Editing a Minibinder Against an Ekhidna SprB Repeat Protein

The target was an SprB repeat-containing protein from Ekhidna, or possibly one domain of it.

Target sequence: MKYYLILVVLFFVACESNSPEPDFDCANSDLSLTVVSSVKSDCSKPGSITVEAIGGKEEYLYSLNGVSFQRSSVFEDLFAGDFELFVKDENECLASIPFTLESEPDGISLSVSTTISECSNATGSITAQATGGVGILQFSLDGSSFSEENSFENVAAGSHEVSVMDEDGCIISKDVSVKTDVSLEKDIMPIIETNCAITNCHNGSRSPTLITNIEIISNAGRIKSETQEGSMPRGGTLSQLEIDLIACWADDGAPNN

Starting binder: MSISVAQFQAMVKKVLKENGVSEELYKKYRFEFWDLFIAMRENDYEDKEGEILKLIKELLKKE

In silico complex, binder last:
């Protein structure tokens, strides 16, 4: 009877002996958070971020949003993006770090080949080759609807985007340029010589000089813009065909051809 | 381009998870999500996650 009363009193006193701890000054906290590993996500498989807390007072709670906290130091089921990672310690102090979880390609390999287009007519082609992914692969050119057709005809010169999608909805895109048959020697030099490199023009009396292949190549962007604006040649006009040939050649990368 | 394909796909999966919607919806309607992505590339949407949620809700009515 005496021991039962002591046990009940001691049990009551033990339960009531837990006084509130004083408030901790978080300005003096050494609590910190680091990312120790991550698993990149891909289209079909989520990634993860593993963190480690150092300093402060154990136990630790972790969060992706600063509001919902978890005991685990592993954030699972994550997809690529920017995160703010939080830790809270026993003293209610907070620390956070930014982290970018990158995506990994879903094993889809895409290669693209092209044929030459005429400058003024869409006569080029694009062929896509792809392997990997889940199930049947489908292709799109320039945001078009997907289909199993991997060959695109009647493609205009210039920049294009080829996309491939698998059955899980994984998408890889690749930029490609369709070139023209426009020649510096055959097409561009005659235009420059006739219209731009004459007396009182770019034949050495006006900057820039446009006599050699290197000089013309070095000024391709300026020649394109000034002929399209009509400021070159001064006092004359180019046909639209001549303007378009210069533009196509410049857009091909001003090849020495 | 203001948004990449990878960023768009990550955003879709985030919005699905936040609303308790299975990723099977994305797989089934992957072409509708493609059309939204193209629209987002051609236009400047202020609330991309809101537009994704709008599409998800429309597609759930078809289920």
């Amino acid at each position: 009877m005496k021991y039962y009363l002591i046990l009940v009193v001691l049990f009551f006193v033990a339960c009531e002996s837990n006084s509130p701890e004083p408030d901790f000054d978080c300005a003096n906290s050494d609590l910190s958070l680091t990312v120790v590993s991550s698993v990149k996500s891909d289209c079909s498989k989520p990634g993860s971020i593993t963190v480690e807390a150092i300093g402060g007072k154990e136990e630790y709670l972790y969060s992706l949003n600063g509001v919902s906290f978890q005991r685990s130091s592993v954030f699972e089921d994550l997809f690529a993006g920017d995160f703010e990672l939080f830790v809270k310690d026993e003293n209610e102090c907070l620390a956070s770090i930014p982290f970018t979880l990158e995506s990994e390609p879903d094993g889809i390999s895409l290669s693209v080949s092209t044929t030459i287009s005429e400058c003024s007519n869409a006569t080029g082609s694009i062929t896509a080759q792809a392997t990997g992914g889940v199930g049947i692969l489908q292709f799109s050119l320039d945001g078009s609807s997907f289909s199993e057709e991997n060959s695109f005809e009647n493609v205009a010169a210039g920049s294009h985007e080829v996309s491939v999608m698998d059955e899980d909805g994984c998408i890889i895109s690749k930029d490609v340029s369709v070139k023209t048959d426009v020649s510096l020697e055959k097409d561009i030099m005659p235009i420059i010589e006739t219209n731009c490199a004459i007396t009182n023009c770019h034949n050495g009396s006006r900057s820039p000089t446009l006599i050699t292949n290197i000089e013309i190549i070095s000024n391709a962007g300026r020649i394109k813009s000034e002929t399209q604006e009509g400021s070159m040649p001064r006092g004359g006009t180019l046909s639209q065909l001549e303007i378009d040939l210069i533009a196509c050649w410049a857009d091909d990368g001003a090849p020495n051809n | 381009m203001s948004i990449s394909v990878a960023q768009f796909q990550a955003m879709v999966k985030k919005v699905l998870k936040e609303n308790g919607v299975s990723e099977e919806l994305y797989k089934k309607y992957r072409f509708e999500f493609w059309d939204l992505f193209i629209a987002m590339r051609e236009n400047d949407y202020e609330d991309k996650e809101g537009e994704i949620l709008k599409l998800i809700k429309e597609l759930l009515k078809k289920e």

All structures and binding outcomes described here came from computation, and none was measured in an experiment.

The first step made the binder edits p.Ala10His and p.Phe31Glu, and the predicted effect was strongly negative. Ala10 had rested against target Phe79 and Ala80, and Phe31 against target Gln138, Phe146 and Met165. The variant could not be placed reliably on the target, perhaps because a carboxylate suited the largely nonpolar surroundings of Phe31 poorly. The starting binder remained the current lead.

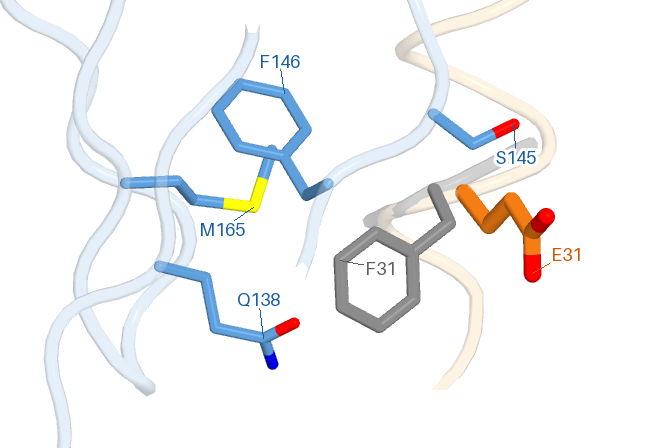
The p.Phe31Glu edit, with the old side chain gray, the new one orange, and target Gln138, Phe146 and Met165 blue. Each close-up shows one of several predicted models, with close polar atoms joined by dashes; only those that persist from model to model count as bonds in the text.

Next, p.Glu23Gly, p.Arg30Tyr and p.Arg41Lys had a large negative predicted effect. Glu23 had only grazed target Phe79, but Arg30 had lain against target Met165, Glu167 and Gly169, and Arg41 had formed a salt bridge with target Glu161. No dependable model of the complex emerged to show which edit mattered.

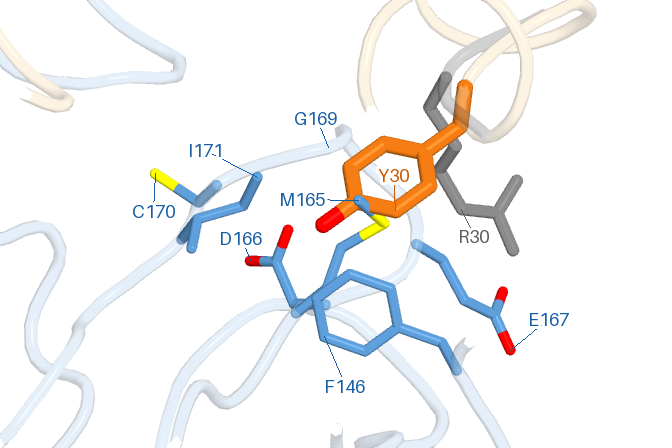
The p.Arg30Tyr edit beside target Met165, Glu167 and Gly169.

For p.Gln9Asn with p.Arg30Ala, the predicted effect was again strongly negative, and the binding position was uncertain. Both edits shortened side chains. Asn9 may have fallen short of the target Gly169 backbone, to which Gln9 had hydrogen-bonded, and alanine could hardly cover the surface that Arg30 had.

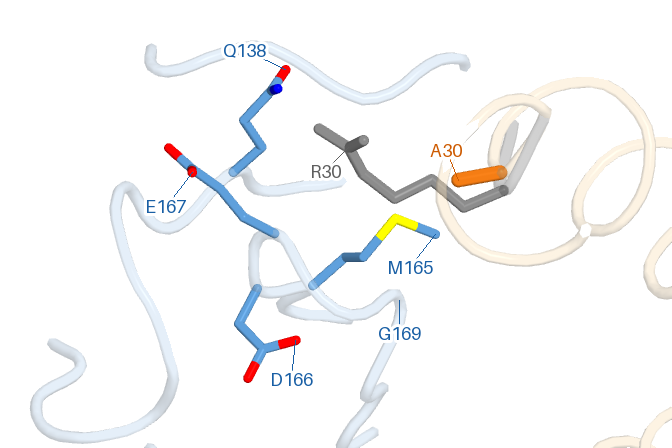
The p.Arg30Ala edit near target Met165, Asp166 and Glu167.

The fourth step combined p.Ala6Met, p.Gln7Glu and p.Ile38Val, with a positive predicted effect. Ala6 had made no lasting contact, whereas Met6 reached target Pro46, Asp77 and Phe79. Binder position 7 stayed off the interface, and Val38 met target Gly143 as isoleucine had. Binder Gln9 also moved its hydrogen bond from the backbone of target Gly169 to that of Ile171. A flexible, nonpolar methionine settling against two rings was the likeliest benefit, although it was not tested alone. All three edits entered the current lead.

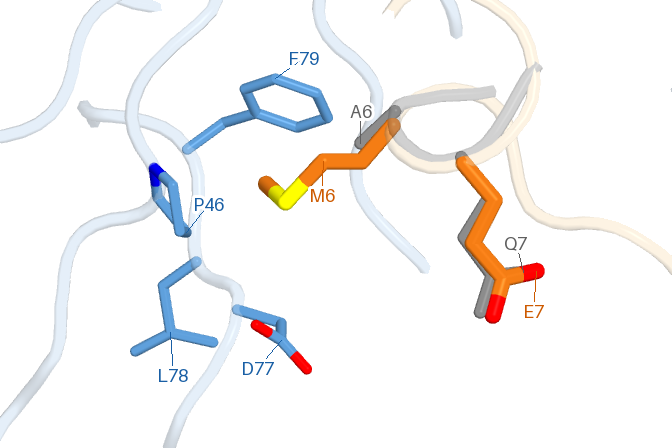
The p.Ala6Met and p.Gln7Glu edits with target Pro46, Asp77 and Phe79.

A large negative predicted effect followed p.Tyr26Met, p.Arg30Gly and p.Val38Thr. Tyr26 had covered target Gly169 and hydrogen-bonded to its backbone, while Arg30 in the current lead also bonded to the backbone of target Asp166. The modelled placement was unreliable, but neither new side chain at these positions could donate such a bond, and glycine may also have loosened the second helix.

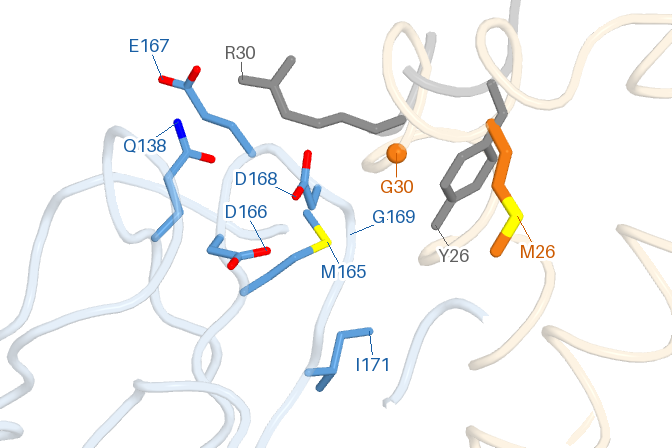
The p.Arg30Gly and p.Tyr26Met edits beside target Met165, Asp166 and Gly169.

The sixth step tried p.Met6Trp, p.Lys27Asn and p.Trp34Met, and its predicted effect was strongly negative, with no credible bound arrangement. Lys27 had paired with target Asp168. Trp34 had spanned target Gly143, Phe146 and Ile171 and hydrogen-bonded to the Ser144 backbone. Losing that charge and that broad ring, or crowding the site of binder Met6, could each have contributed.

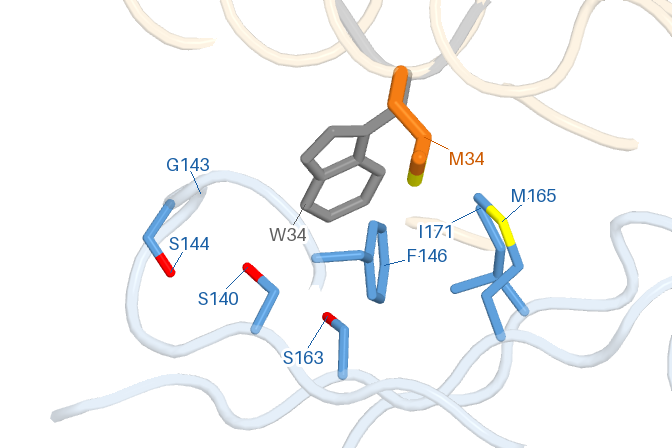
The p.Trp34Met edit among target Gly143, Ser144, Phe146 and Ile171.

With p.Val5Thr and p.Asp44Asn, the predicted effect was positive. Val5 had contacted target Ile171; Thr5 kept that contact and added packing and a hydrogen bond with target Ser173. Threonine resembles valine in shape but carries a hydroxyl, which plausibly suited this partly polar stretch of strand. Binder Gln9 gained contact with target Cys43, while binder position 44, in a loop, made no stable contact before or after. Both edits were carried into the current lead.

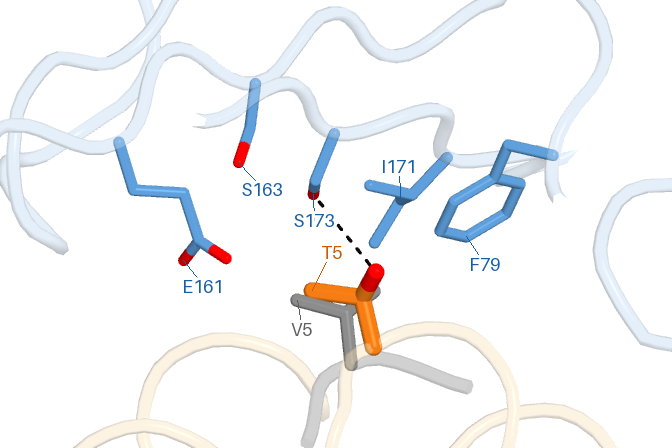
The p.Val5Thr edit next to target Ile171 and Ser173.

Together, p.Arg30Thr, p.Phe31Tyr and p.Arg41Ala gave a strongly negative predicted effect. They removed the arginines that had bonded to target Asp166 and Glu161 and added a hydroxyl to the ring beside target Phe146. As in every other variant lacking binder Arg30, the complex could not be modelled with confidence, suggesting a need for its reach and hydrogen bonding.

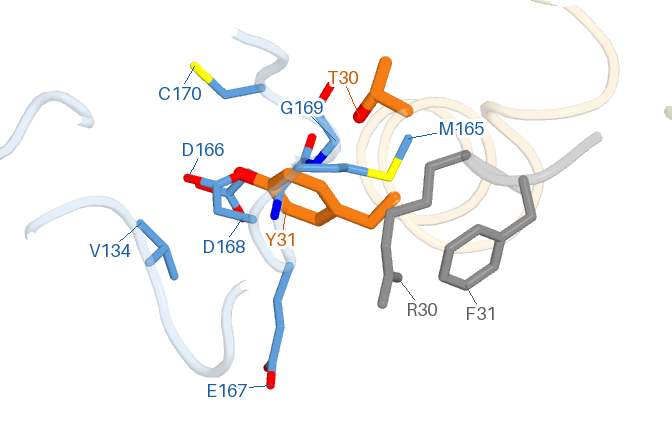
The p.Arg30Thr and p.Phe31Tyr edits with target Met165, Asp166 and Glu167.

In the ninth step, p.Met6Leu, p.Ala10Tyr and p.Tyr26Leu had a large negative predicted effect. Met6 had lain against target Ser44, Pro46 and Phe79, but Leu6 met target Ser103 instead. Leu26 lost the hold on target Gly169, and binder Gln9 lost a hydrogen bond to the target Cys43 backbone. Tyr10 gained contacts with target Pro46, Asp77 and Phe79, which apparently did not compensate.

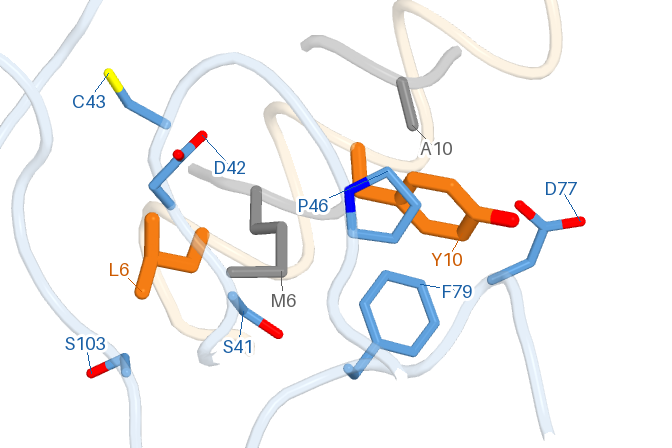
The p.Met6Leu and p.Ala10Tyr edits with target Pro46, Phe79 and Ser103.

The predicted effect of p.Gln9Glu, p.Trp34Tyr and p.Arg41Glu was strongly negative, leaving the binder without a convincing placement. Glutamate could not donate hydrogen bonds as Gln9 probably had to the backbones of target Cys43 and Ile171, and Glu41 may have repelled target Glu161. Tyrosine may also have matched the footprint of binder Trp34 poorly.

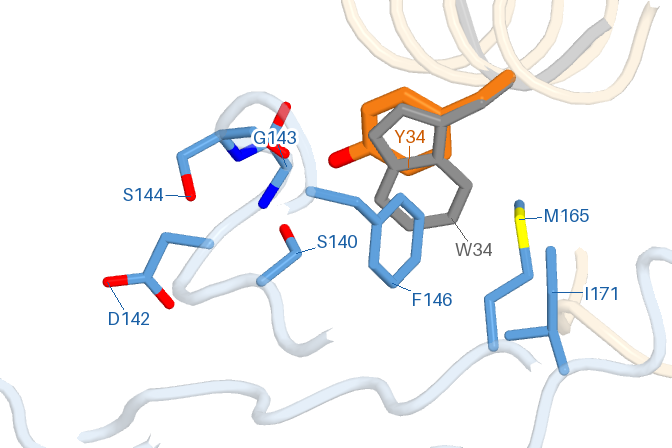
The p.Trp34Tyr edit near target Gly143, Ser144 and Phe146.

The eleventh step brought p.Met6Ala, p.Phe31Tyr and p.Phe37Leu, with a negative predicted effect. Ala6 kept target Pro46 but lost Ser44 and Phe79, and binder Gln9 no longer packed against target Cys43. Tyr31 gained a hydrogen bond to target Gln138 but lost Phe146, while binder position 37 stayed out of steady contact. The lost packing seemed to outweigh the new bond.

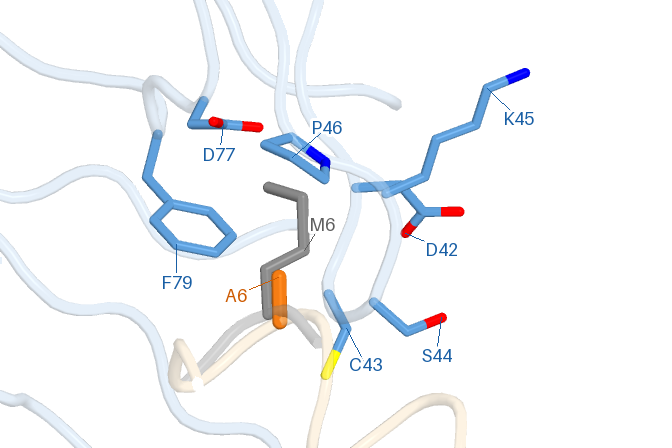
The p.Met6Ala edit beside target Ser44, Pro46 and Phe79.

Pairing p.Met6Gln with p.Val38Ile also had a negative predicted effect. Ile38 still met target Gly143, but the more polar Gln6 retained only target Phe79. Binder Thr5 and Gln9 lost their hydrogen bonds to target Ser173 and Cys43, respectively, hinting that methionine helped seat the first helix.

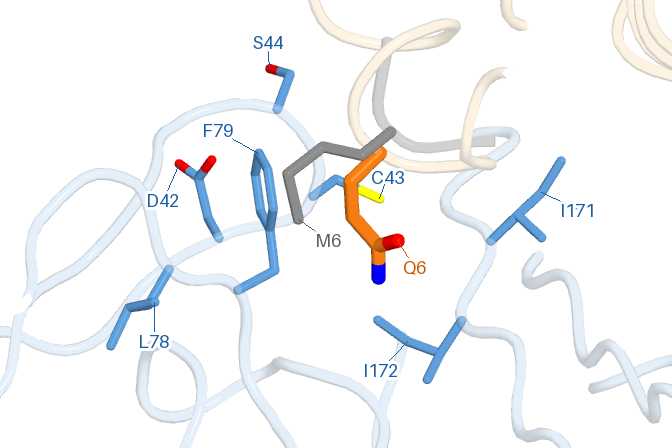
The p.Met6Gln edit with target Cys43, Ser44 and Phe79.

After p.Thr5Glu, p.Lys13His and p.Arg41Lys, the predicted effect was strongly negative. Glu5 still hydrogen-bonded to target Ser173 but brought its charge close to target Glu161, a likely source of repulsion. His13 gained contact with target Phe79 as binder Met6 lost it, and binder Gln9 let go of target Cys43. Lys41 preserved the salt bridge.

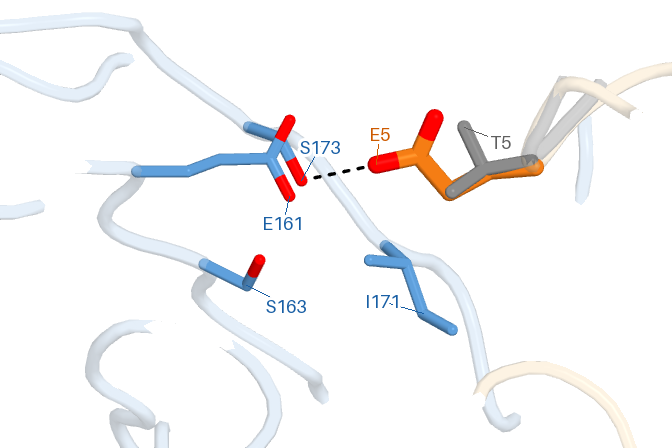
The p.Thr5Glu edit near target Glu161, Ile171 and Ser173.

The fourteenth step made p.Tyr26Thr, p.Lys27Arg and p.Arg41Leu, for a large negative predicted effect. Thr26 only brushed target Asp168 and Gly169, Arg27 touched Asp168 without the former salt bridge, and Leu41 lost target Glu161. A new hydrogen bond from binder Lys13 to target Ser44 seemed a poor exchange for these losses along the second helix.

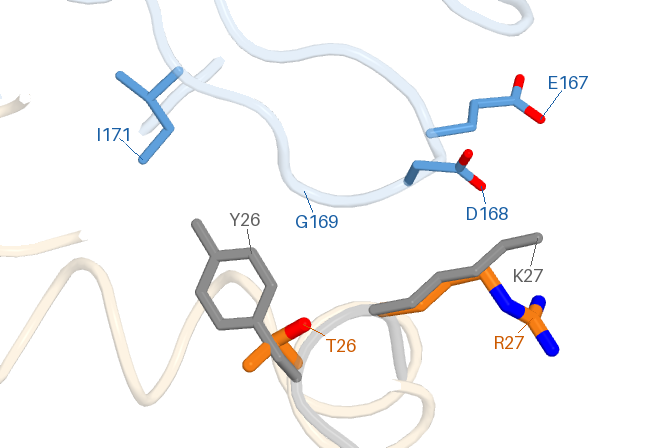
The p.Lys27Arg and p.Tyr26Thr edits beside target Glu167, Asp168 and Gly169.

A strongly negative predicted effect also came from p.Tyr26Trp and p.Phe31Met. Trp26 kept both the packing and the backbone hydrogen bond at target Gly169, and Met31 kept target Phe146 and Met165, losing only Gln138. These modest changes did not explain the size of the effect.

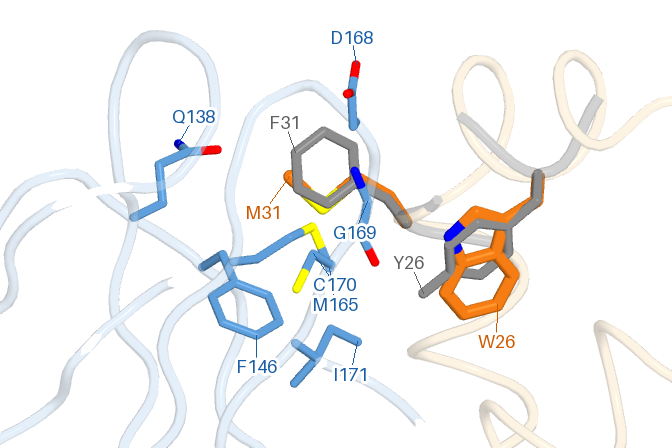
The p.Tyr26Trp and p.Phe31Met edits with target Gln138, Phe146, Met165 and Gly169.

For p.Thr5Ser, p.Ala10Glu and p.Tyr26Arg, the predicted effect was large and negative. Ser5 scarcely reached target Ile171 and Ser173, suggesting that threonine's methyl group mattered alongside its hydroxyl. Glu10 found no stable partner, Arg26 traded target Gly169 for a hydrogen bond to the Asp168 backbone, and binder Gln9 lost target Cys43.

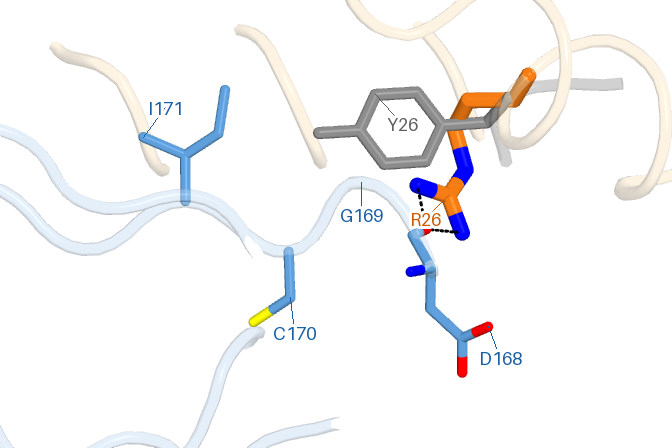
The p.Tyr26Arg edit next to target Asp168 and Gly169.

The seventeenth step, p.Ala10Arg with p.Trp34Ala, had a strongly negative predicted effect and yielded no trustworthy complex. Ala10 had only skimmed target Ser44, and arginine may have crowded that edge. Alanine at binder position 34 probably left target Gly143, Phe146 and Ile171 without the cover the indole ring had given.

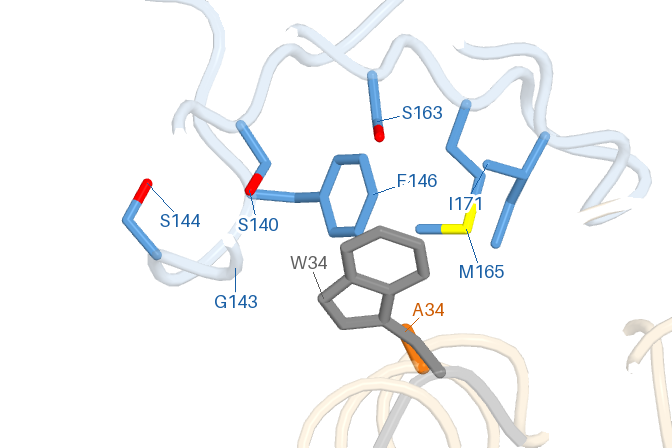
The p.Trp34Ala edit among target Gly143, Phe146 and Ile171.

With p.Thr5Val and p.Met6Gly, the predicted effect was negative. Val5 kept target Ile171 but lost Ser173, and Gly6 had no side chain to offer target Pro46 or Phe79. Binder Gln9 lost target Cys43 and regained its bond to the Gly169 backbone, consistent with the first helix slipping toward its starting arrangement.

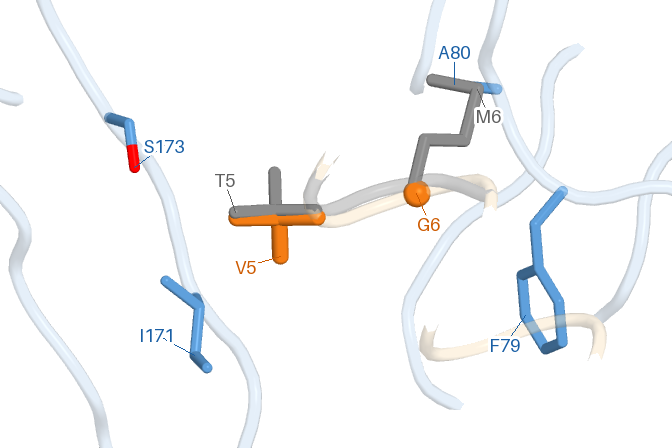
The p.Met6Gly and p.Thr5Val edits with target Phe79, Ile171 and Ser173.

The current lead from the seventh step was therefore the best design. It carried p.Val5Thr, p.Ala6Met, p.Gln7Glu, p.Ile38Val and p.Asp44Asn, had a confidently modelled interface, and was predicted to bind better than the starting binder.

Final binder: MSISTMEFQAMVKKVLKENGVSEELYKKYRFEFWDLFVAMRENNYEDKEGEILKLIKELLKKE

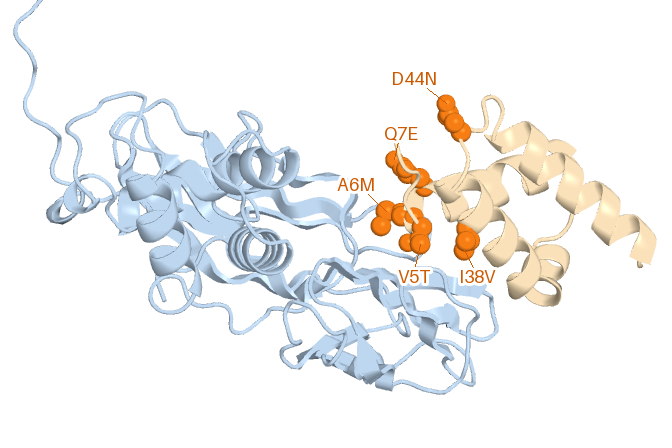
The final complex, with the target pale blue, the binder pale orange, and side chains that differ from the start as orange spheres.

Because every step combined edits, the preferences at single positions remained inferences. On the binder's first helix, the predictions favored a small, branched, hydroxyl-bearing Thr5 at target Ile171 and Ser173, a long nonpolar Met6 at target Pro46 and Phe79, and the amide of Gln9 at the backbones of target Cys43 and Ile171.

On the second helix, they favored aromatic rings: Tyr26 over target Gly169, Phe31 against target Gln138, Phe146 and Met165, and Trp34 across target Gly143, Phe146 and Ile171. Basic side chains flanked these, with Lys27, Arg30 and Arg41 engaging target Asp168, the Asp166 backbone and Glu161, respectively, while a compact nonpolar Val38 met target Gly143. The predictions disfavored variants that replaced binder Arg30 or Trp34, shortened Met6, exchanged Tyr26 or Phe31 even for other aromatics, or put acidic side chains near target Glu161 or Phe146.